User: A tryptophan on a helix near the N-terminus stands out in this site on an HTH cro/C1-type domain-containing protein from Enterobacteriaceae. The binder is an antibody Fv, numbered sequentially along each chain.

Target: MTGYELRLWRKGMNWSSDRAAEELGVSLRTWKVYEKSEKVTRVVELATITLSLAAALPYFEHRKTSKERIVNRIQTLTGSAGLRGRQ

Starting design: VH: QVQLVESGPEMRKPGESLKISCKTSGYTFTDYMLAWVRQLPGKGLQWMGIILPDDGLTRYHPSVQGHVTMSTDSSLTTAYLQWSSLKASDTGIYYCARLPTFFSPDSETGSWGQGTLVTVSS VL: DIQLTQSPDSLAVSLGERATINCKSSQSLLKRHAVLNSVAWYQHKSGQPPKLLFFWLGFQASGVSDRFSGSGSGTDFTLTIDNLQAEDVALYYCQHYYSHPWNFGQGTKLEIK

The predicted pose of the binder on its target:
Amino acid sequence: MTGYELRLWRKGMNWSSDRAAEELGVSLRTWKVYEKSEKVTRVVELATITLSLAAALPYFEHRKTSKERIVNRIQTLTGSAGLRGRQ
Amino acid sequence: QVQLVESGPEMRKPGESLKISCKTSGYTFTDYMLAWVRQLPGKGLQWMGIILPDDGLTRYHPSVQGHVTMSTDSSLTTAYLQWSSLKASDTGIYYCARLPTFFSPDSETGSWGQGTLVTVSS
Amino acid sequence: DIQLTQSPDSLAVSLGERATINCKSSQSLLKRHAVLNSVAWYQHKSGQPPKLLFFWLGFQASGVSDRFSGSGSGTDFTLTIDNLQAEDVALYYCQHYYSHPWNFGQGTKLEIK
């Protein structure tokens, strides 16, 4: 994950840099360094997946969402983190 | 209420310059990414690129890189698409779009302009 | 560049039946950066701008009928329209956000049989 891709993720979340820094428990200055980096650490990458899953909870709680749909979406989100056995 | 209003139809000759606009309202301009999408005659939708209004970062489709310029004016909440030298093959409809957030249930997050017809002919 | 290939190019389906549109990426969209591994679906009716149906692999946009569903992962993605109605006649496009350029598929024309 590049710093540019991290910035796109934050824009997709509709978060300010301040909000993103707060959610990761880092300073605003540290967050801005992350977005300018060629590559973020795997810890930051995994944090974006966790925060994305948390943001998806209202969608999963929608009365029409089947168990199968929820499982498939979780697998997609976690599978792109390179975790084994996702396929 | 989110709105994207594009400038009116344009007629040009090959080699002429053109700048079309996309005026936005009803949201914080710098919070969202903007894209340009075109439809050439008899073709489907073609991605042209994206601009991030907060710092002006752009990413162009290779087929238009070096041929078009995307820009914004945050004080006017307006995005621009610009050619320094039009080709006849640029004839088509040009849409601006505010890209959605990843998890918003609101269809307004993918709001589109009405399209600008650009006609380039000798 | 990642290309998206839709199938079929066109289909005709009877009212009340199920329409299925496939979208296949030239590369797996399961690499790192899951948040950016999105396939969106769009409906485009003549004389209107495109309308977002799904973004992020089946997150439905507000105001989209529950008859529409999106599924798939990796290279293979599907848009399904149950109980087809006359208002569903349109062109349908998939789009990825995995890497630039964020290409559309070539489109699929849906008609009533």
């Amino acid at each position: 994950m590049t710093g540019y891709e991290l910035r796109l993720w934050r824009k997709g979340m509709n978060w300010s840099s301040d909000r993103a820094a707060e959610e990761l428990g880092v300073s605003l200055r540290t967050w801005k360094v992350y977005e300018k980096s060629e590559k973020v650490t795997r810890v930051v990458e995994l944090a974006t997946i966790t925060l994305s899953l948390a943001a998806a909870l209202p969608y999963f709680e929608h009365r029409k969402t089947s168990k199968e749909r929820i499982v498939n979406r979780i697998q997609t989100l976690t599978g792109s983190a390179g975790l084994r056995g996702r396929q | 209420q989110v709105q994207l209003v594009e400038s009116g139809p344009e007629m040009r000759k090959p080699g002429e310059s053109l700048k079309i606009s996309c005026k936005t309202s009803g949201y914080t301009f710098t919070d969202y990414m903007l894209a340009w999408v075109r439809q050439l005659p008899g073709k489907g939708l073609q991605w042209m690129g994206i601009i991030l209004p907060d710092d002006g970062l752009t990413r162009y489709h290779p087929s238009v890189q070096g041929h078009v310029t995307m820009s914004t004016d945050s004080s006017l909440t307006t995005a621009y698409l610009q050619w320094s030298s039009l080709k006849a093959s640029d004839t088509g409809i040009y849409y601006c779009a505010r890209l959605p957030t990843f998890f918003s249930p609101d269809s307004e997050t993918g709001s589109w302009g009405q399209g600008t017809l650009v006609t380039v002919s000798s | 560049d990642i290309q998206l290939t839709q199938s079929p190019d066109s289909l005709a389906v009877s009212l009340g039946e199920r329409a299925t549109i496939n979208c296949k990426s030239s590369q797996s969209l399961l690499k790192r950066h899951a948040v950016l591994n999105s396939v969106a679906w769009y409906q485009h009716k003549s004389g209107q701008p495109p309308k977002l149906l799904f973004f992020w692999l089946g997150f439905q946009a507000s105001g989209v009928s529950d008859r529409f569903s999106g599924s798939g992962s990796g290279t293979d993605f599907t848009l399904t329209i149950d109980n087809l109605q006359a208002e569903d006649v349109a062109l349908y496009y998939c789009q990825h956000y995995y890497s630039h350029p964020w290409n559309f598929g070539q489109g699929t024309k849906l008609e009533i049989k």

What am I looking at?

Expert: That tryptophan is target W9, touched by heavy F102 and light V35. All structures and binding outcomes here are predictions, with no measured affinities behind them.

User: Heavy L57, in CDR-H2, packs against target Y4. L57Y: keep or toss, binding-wise?

Expert: Toss; predicted binding worsens sharply. The variant has no reliable pose, so crowding by the larger ring is only a guess.

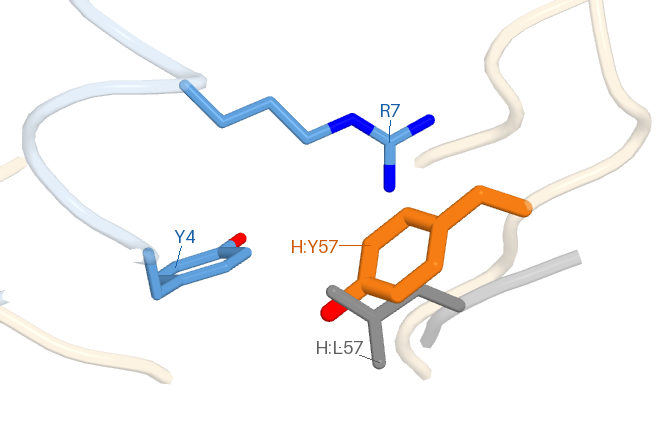
Heavy L57Y near target Y4 and R7, with the old side chain gray, the new one orange and target residues blue. Throughout, dashed lines are the polar contacts of just the one model drawn; the discussion ignores those that don't recur across predictions.

User: Does heavy L57F, replacing that same leucine against Y4, reduce binding?

Expert: Yes, predicted binding falls steeply, again without a convincing pose. Both aromatics fare badly, which points to ring size or shape rather than the hydroxyl.

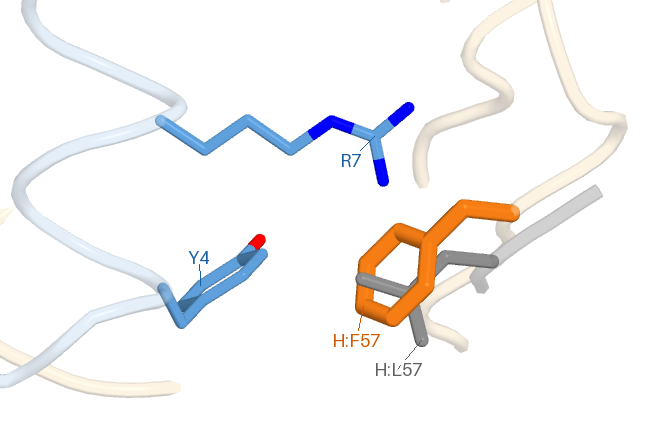
Heavy L57F near target Y4 and R7.

User: Heavy D54 forms salt bridges with target R7 and K11. Is binding preserved in D54N?

Expert: No, it's predicted to be greatly reduced, and the pose is uncertain. Asparagine is similar in size but neutral, so the charge probably matters.

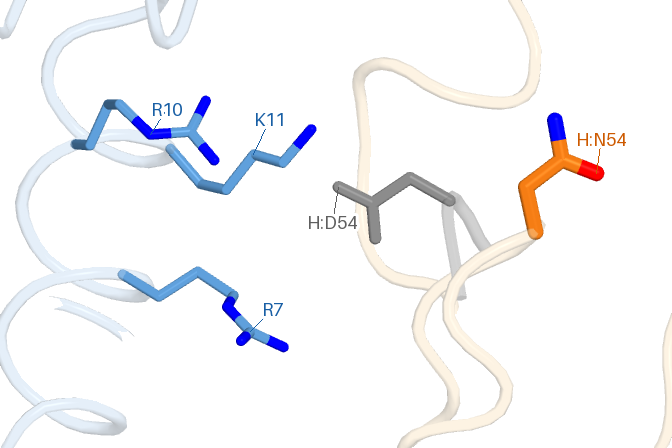
Heavy D54N near target R7, R10 and K11.

User: Heavy I50, also in CDR-H2, grazes target Y4. What's the effect of I50K?

Expert: Negative, strongly so in the prediction. No dependable pose emerges; lysine may be putting a charge into a sheltered, hydrophobic spot.

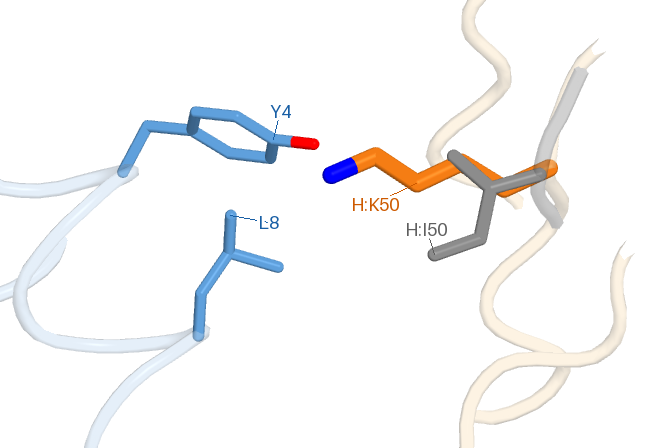
Heavy I50K laid onto the earlier design's pose, near target Y4 and L8.

User: Light H100, in CDR-L3, packs and hydrogen-bonds with target Y4. I'm tempted to drop H100V from the panel. Would I miss a better binder?

Expert: No, drop it; predicted binding declines. Valine only brushes Y4, probably because it is shorter, and its side chain cannot hydrogen-bond.

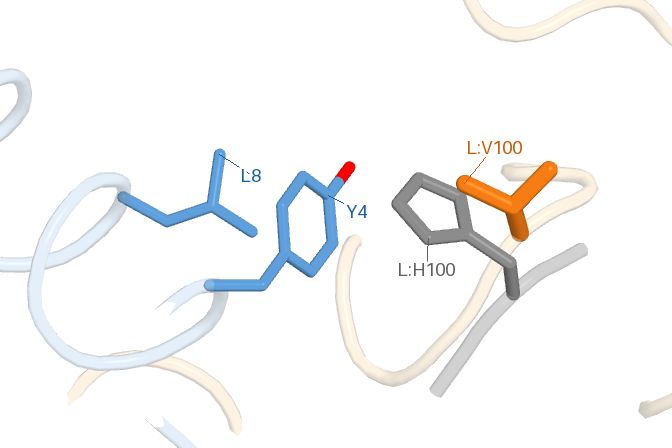
Light H100V near target Y4 and L8.

User: Heavy D31, in CDR-H1, lightly touches target K11 and N14. Is binding gained or reduced with D31Y?

Expert: Neither; it's predicted to be about unchanged. Tyrosine makes the same glancing contacts, apparently adding little. The start remains the best design so far.

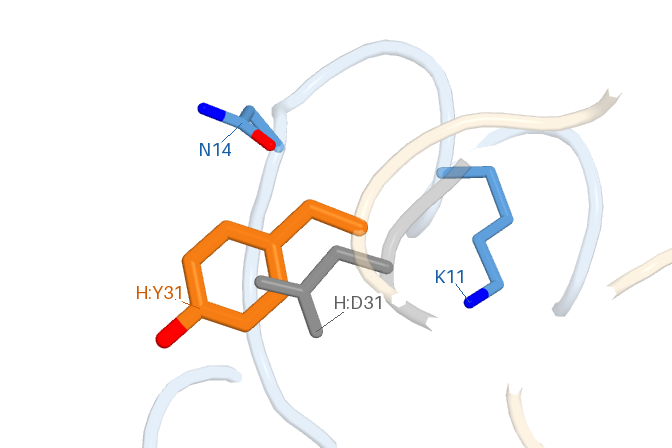
Heavy D31Y near target K11 and N14.

User: Heavy R59, in CDR-H2, lies against target Y4. R59V: keep or toss?

Expert: Toss; modelled binding worsens. Valine makes no consistent target contact, suggesting that reaching Y4 takes arginine's length.

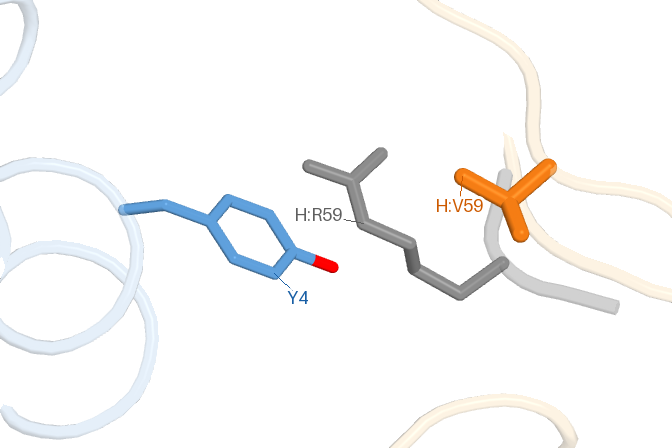
Heavy R59V near target Y4.

User: Light F59, in CDR-L2, packs against target A56, Y59 and F60. Does F59A reduce binding?

Expert: No, predicted binding holds. Alanine loses those contacts, but heavy P105 now meets target Y59 and light A34 meets target T76, perhaps compensating. With no gain, the swap isn't carried forward.

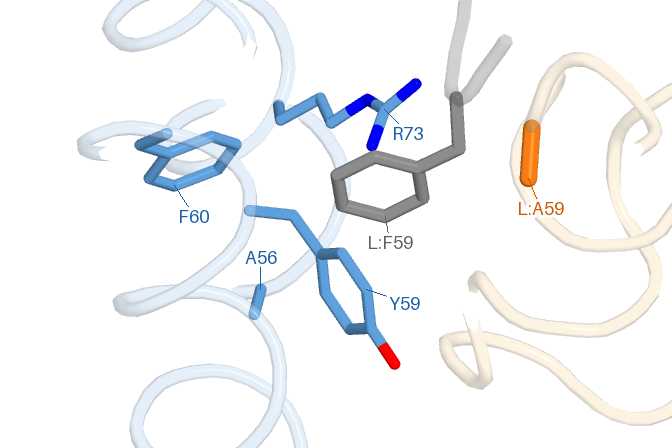
Light F59A near target A56, Y59, F60 and R73.

User: Light W102, in CDR-L3, rests on target L8. Is binding preserved in W102P?

Expert: No, the predicted loss is large, with no trustworthy pose. Proline removes a broad ring and constrains the backbone; either could be responsible.

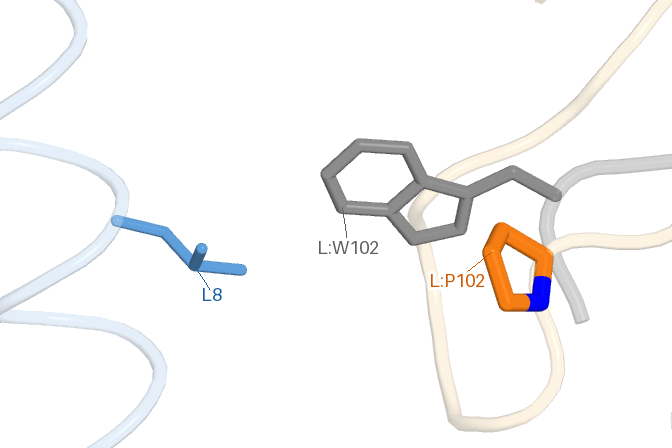
Light W102P near target L8.

User: Heavy F102, in CDR-H3, packs against target W9 and G12 and hydrogen-bonds to G12, backbone to backbone. The effect of F102L?

Expert: Negative, as modelled. Leucine keeps both G12 interactions but loses W9, so the aromatic ring likely earns its place against the tryptophan.

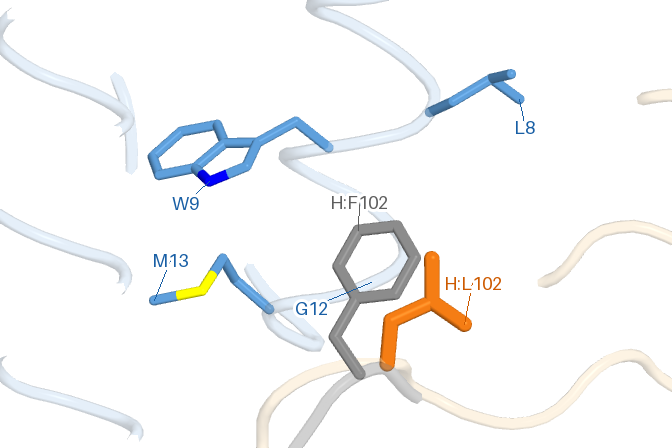
Heavy F102L near target L8, W9, G12 and M13.

User: Light A34, in CDR-L1, touches target L77, and its backbone hydrogen-bonds to target S80. Would dropping A34P mean missing a better binder?

Expert: Yes, keep it; it's predicted to bind better. Proline packs against target W9, T48 and I49 instead, while light H33 gains a hydrogen bond to the backbone of target E5. The ring plausibly fills a hydrophobic pocket and steadies the loop. This becomes the best design so far, and the next swap builds on it.

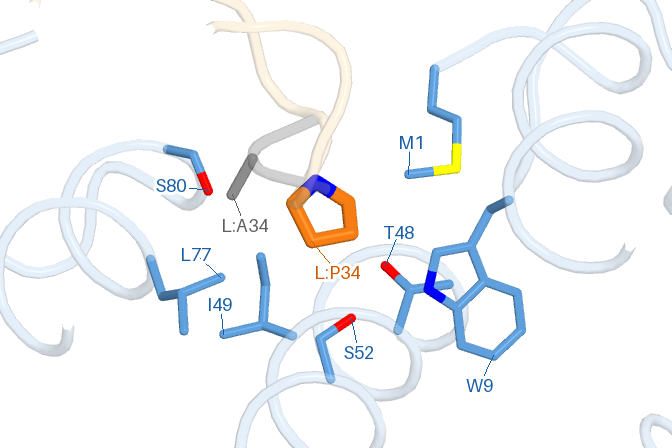
Light A34P near target M1, W9, T48, I49, S52, L77 and S80.

User: With that proline present, heavy D31 still only skims target K11 and N14. Is binding gained or reduced with D31Y now?

Expert: Reduced, and heavily, in the prediction. Tyrosine packs against target N14 and S16, but heavy F102 loses its packing and hydrogen bond with G12, and heavy T101 leaves N14. The same swap is neutral in the starting design, so its cost seems to depend on how the other loops sit.

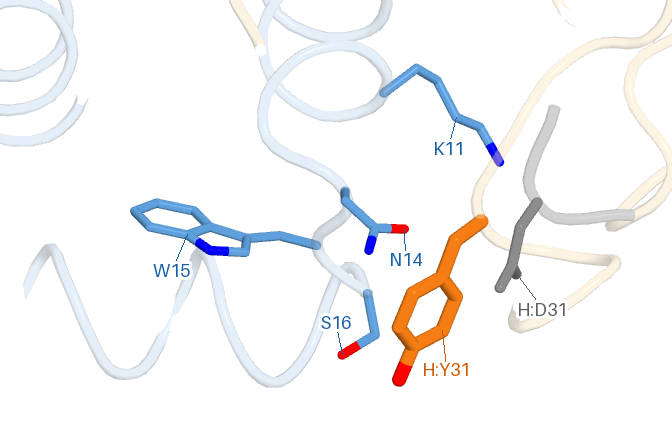
Heavy D31Y near target K11, N14, W15 and S16.

User: Heavy P105, in CDR-H3, touches target Y59 in the best design so far. P105E: keep or toss?

Expert: Keep; predicted binding improves. Glutamate forms a salt bridge with target R63, which probably outweighs heavy F103 losing contact with target M13 and S52. The best design so far now carries light A34P and heavy P105E.

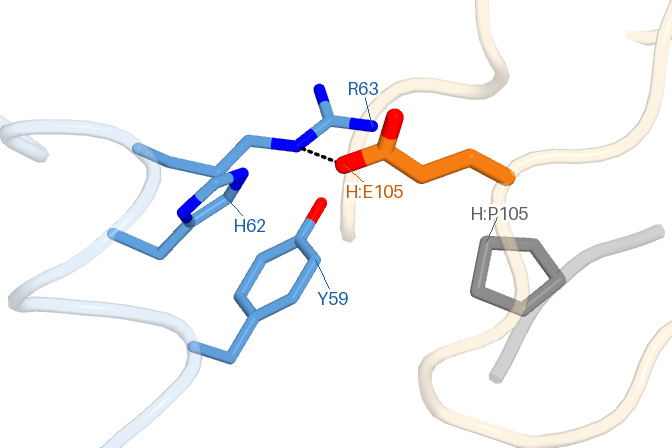
Heavy P105E near target Y59, H62 and R63.

User: In that design, light K31 in CDR-L1 forms a salt bridge with target E5. Does K31R reduce binding?

Expert: Yes, it's predicted to. Arginine loses the bridge and just grazes target A81, and light H33 loses its backbone-to-backbone bond with S80. The charge is the same, so lysine's geometry seems to matter.

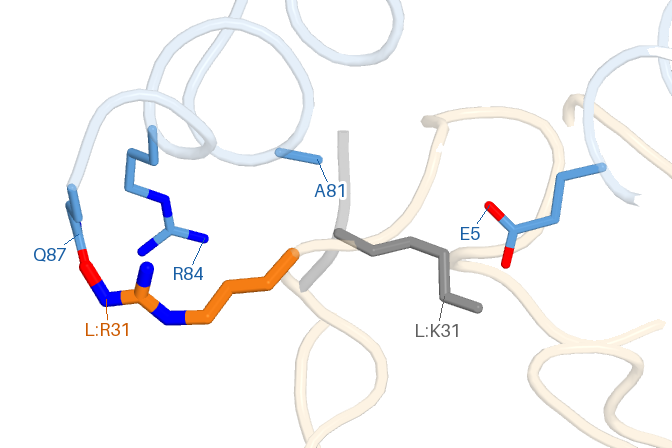
Light K31R near target E5, A81, R84 and Q87.

User: Heavy Y32, in CDR-H1, now has only slight contact with target N14. Is binding preserved in Y32V?

Expert: No, it's reduced in the model. Valine packs against N14, but the pose shifts: heavy R59 leaves Y4, and heavy F102 loses its hydrogen bond to G12. Tyrosine may help position the neighboring loops.

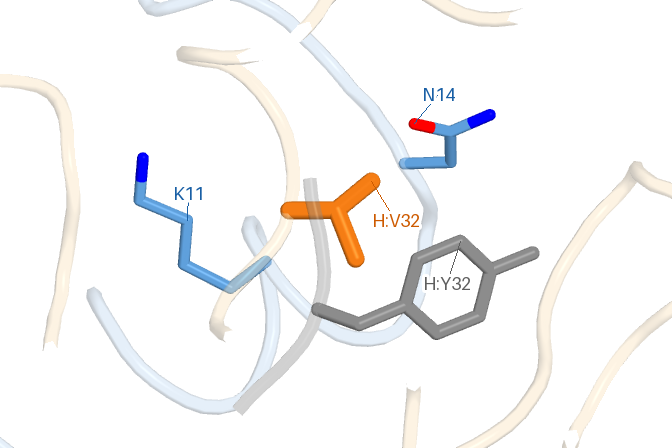
Heavy Y32V near target K11 and N14.

User: Light G58, in CDR-L2, hydrogen-bonds through its backbone to target R73. The effect of G58Y?

Expert: Negative, by a wide predicted margin. That bond survives, yet light H33 loses E5 and moves against target T48, and heavy R59 leaves Y4. The local contact doesn't explain the drop; the added bulk may disturb the wider fit.

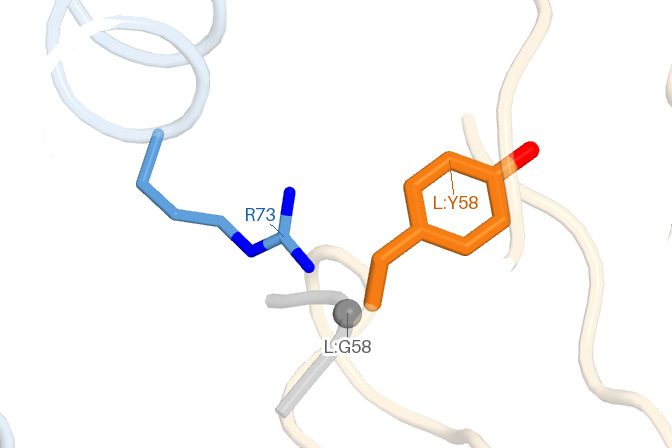
Light G58Y near target R73.

User: Light Y98, in CDR-L3, hardly reaches target E5. If I drop Y98W, do I miss a better binder?

Expert: No, drop it; computed binding declines. Tryptophan finds no lasting target contact, and light H33 loses its backbone hydrogen bonds to S80. Perhaps the larger ring nudges CDR-L1.

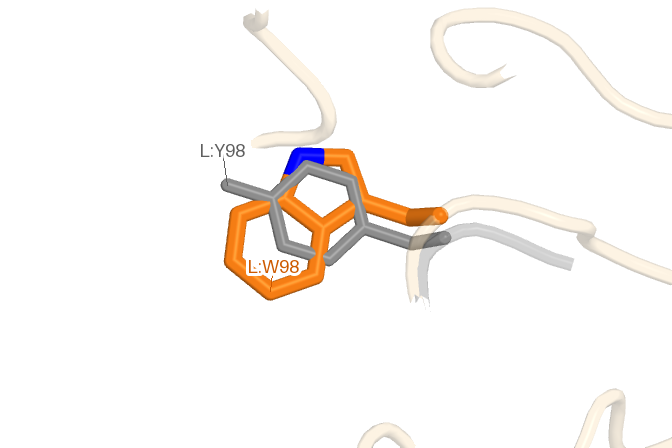
Light Y98W, with no target residue close enough to be drawn.

User: Which design comes out best overall?

Expert: The one with light A34P and heavy P105E. It is predicted to bind far better than the start, though its modelled interface is only moderately confident.

Final design: VH: QVQLVESGPEMRKPGESLKISCKTSGYTFTDYMLAWVRQLPGKGLQWMGIILPDDGLTRYHPSVQGHVTMSTDSSLTTAYLQWSSLKASDTGIYYCARLPTFFSEDSETGSWGQGTLVTVSS VL: DIQLTQSPDSLAVSLGERATINCKSSQSLLKRHPVLNSVAWYQHKSGQPPKLLFFWLGFQASGVSDRFSGSGSGTDFTLTIDNLQAEDVALYYCQHYYSHPWNFGQGTKLEIK

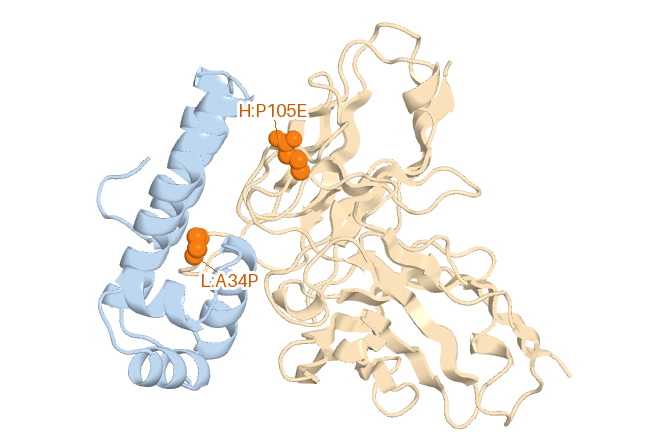
The final complex, with the target pale blue, the binder pale orange and the side chains that differ from the start as orange spheres.

User: So what does this target want from a binder?

Expert: The predictions favor ring-shaped side chains around target W9: an aromatic at heavy 102 and proline at light 34. They favor complementary charges, with heavy D54 and D55 facing target R7, D54 also reaching K11, heavy E105 facing R63 and light K31 facing E5. Target Y4 is best served by the long heavy R59 and the hydrogen-bonding light H100. The backbone bonds from heavy F102 to G12 and from light H33 to S80 look worth protecting, as several weaker variants lose one or the other.

The predictions disfavor aromatics at heavy 57, lysine at heavy 50, proline at light 102, valine at heavy 32, and extra bulk at light 58, light 98 or, once light P34 is present, heavy 31. Contacts alone can mislead: light F59 touches several target residues, yet replacing it in the starting design leaves predicted binding about the same.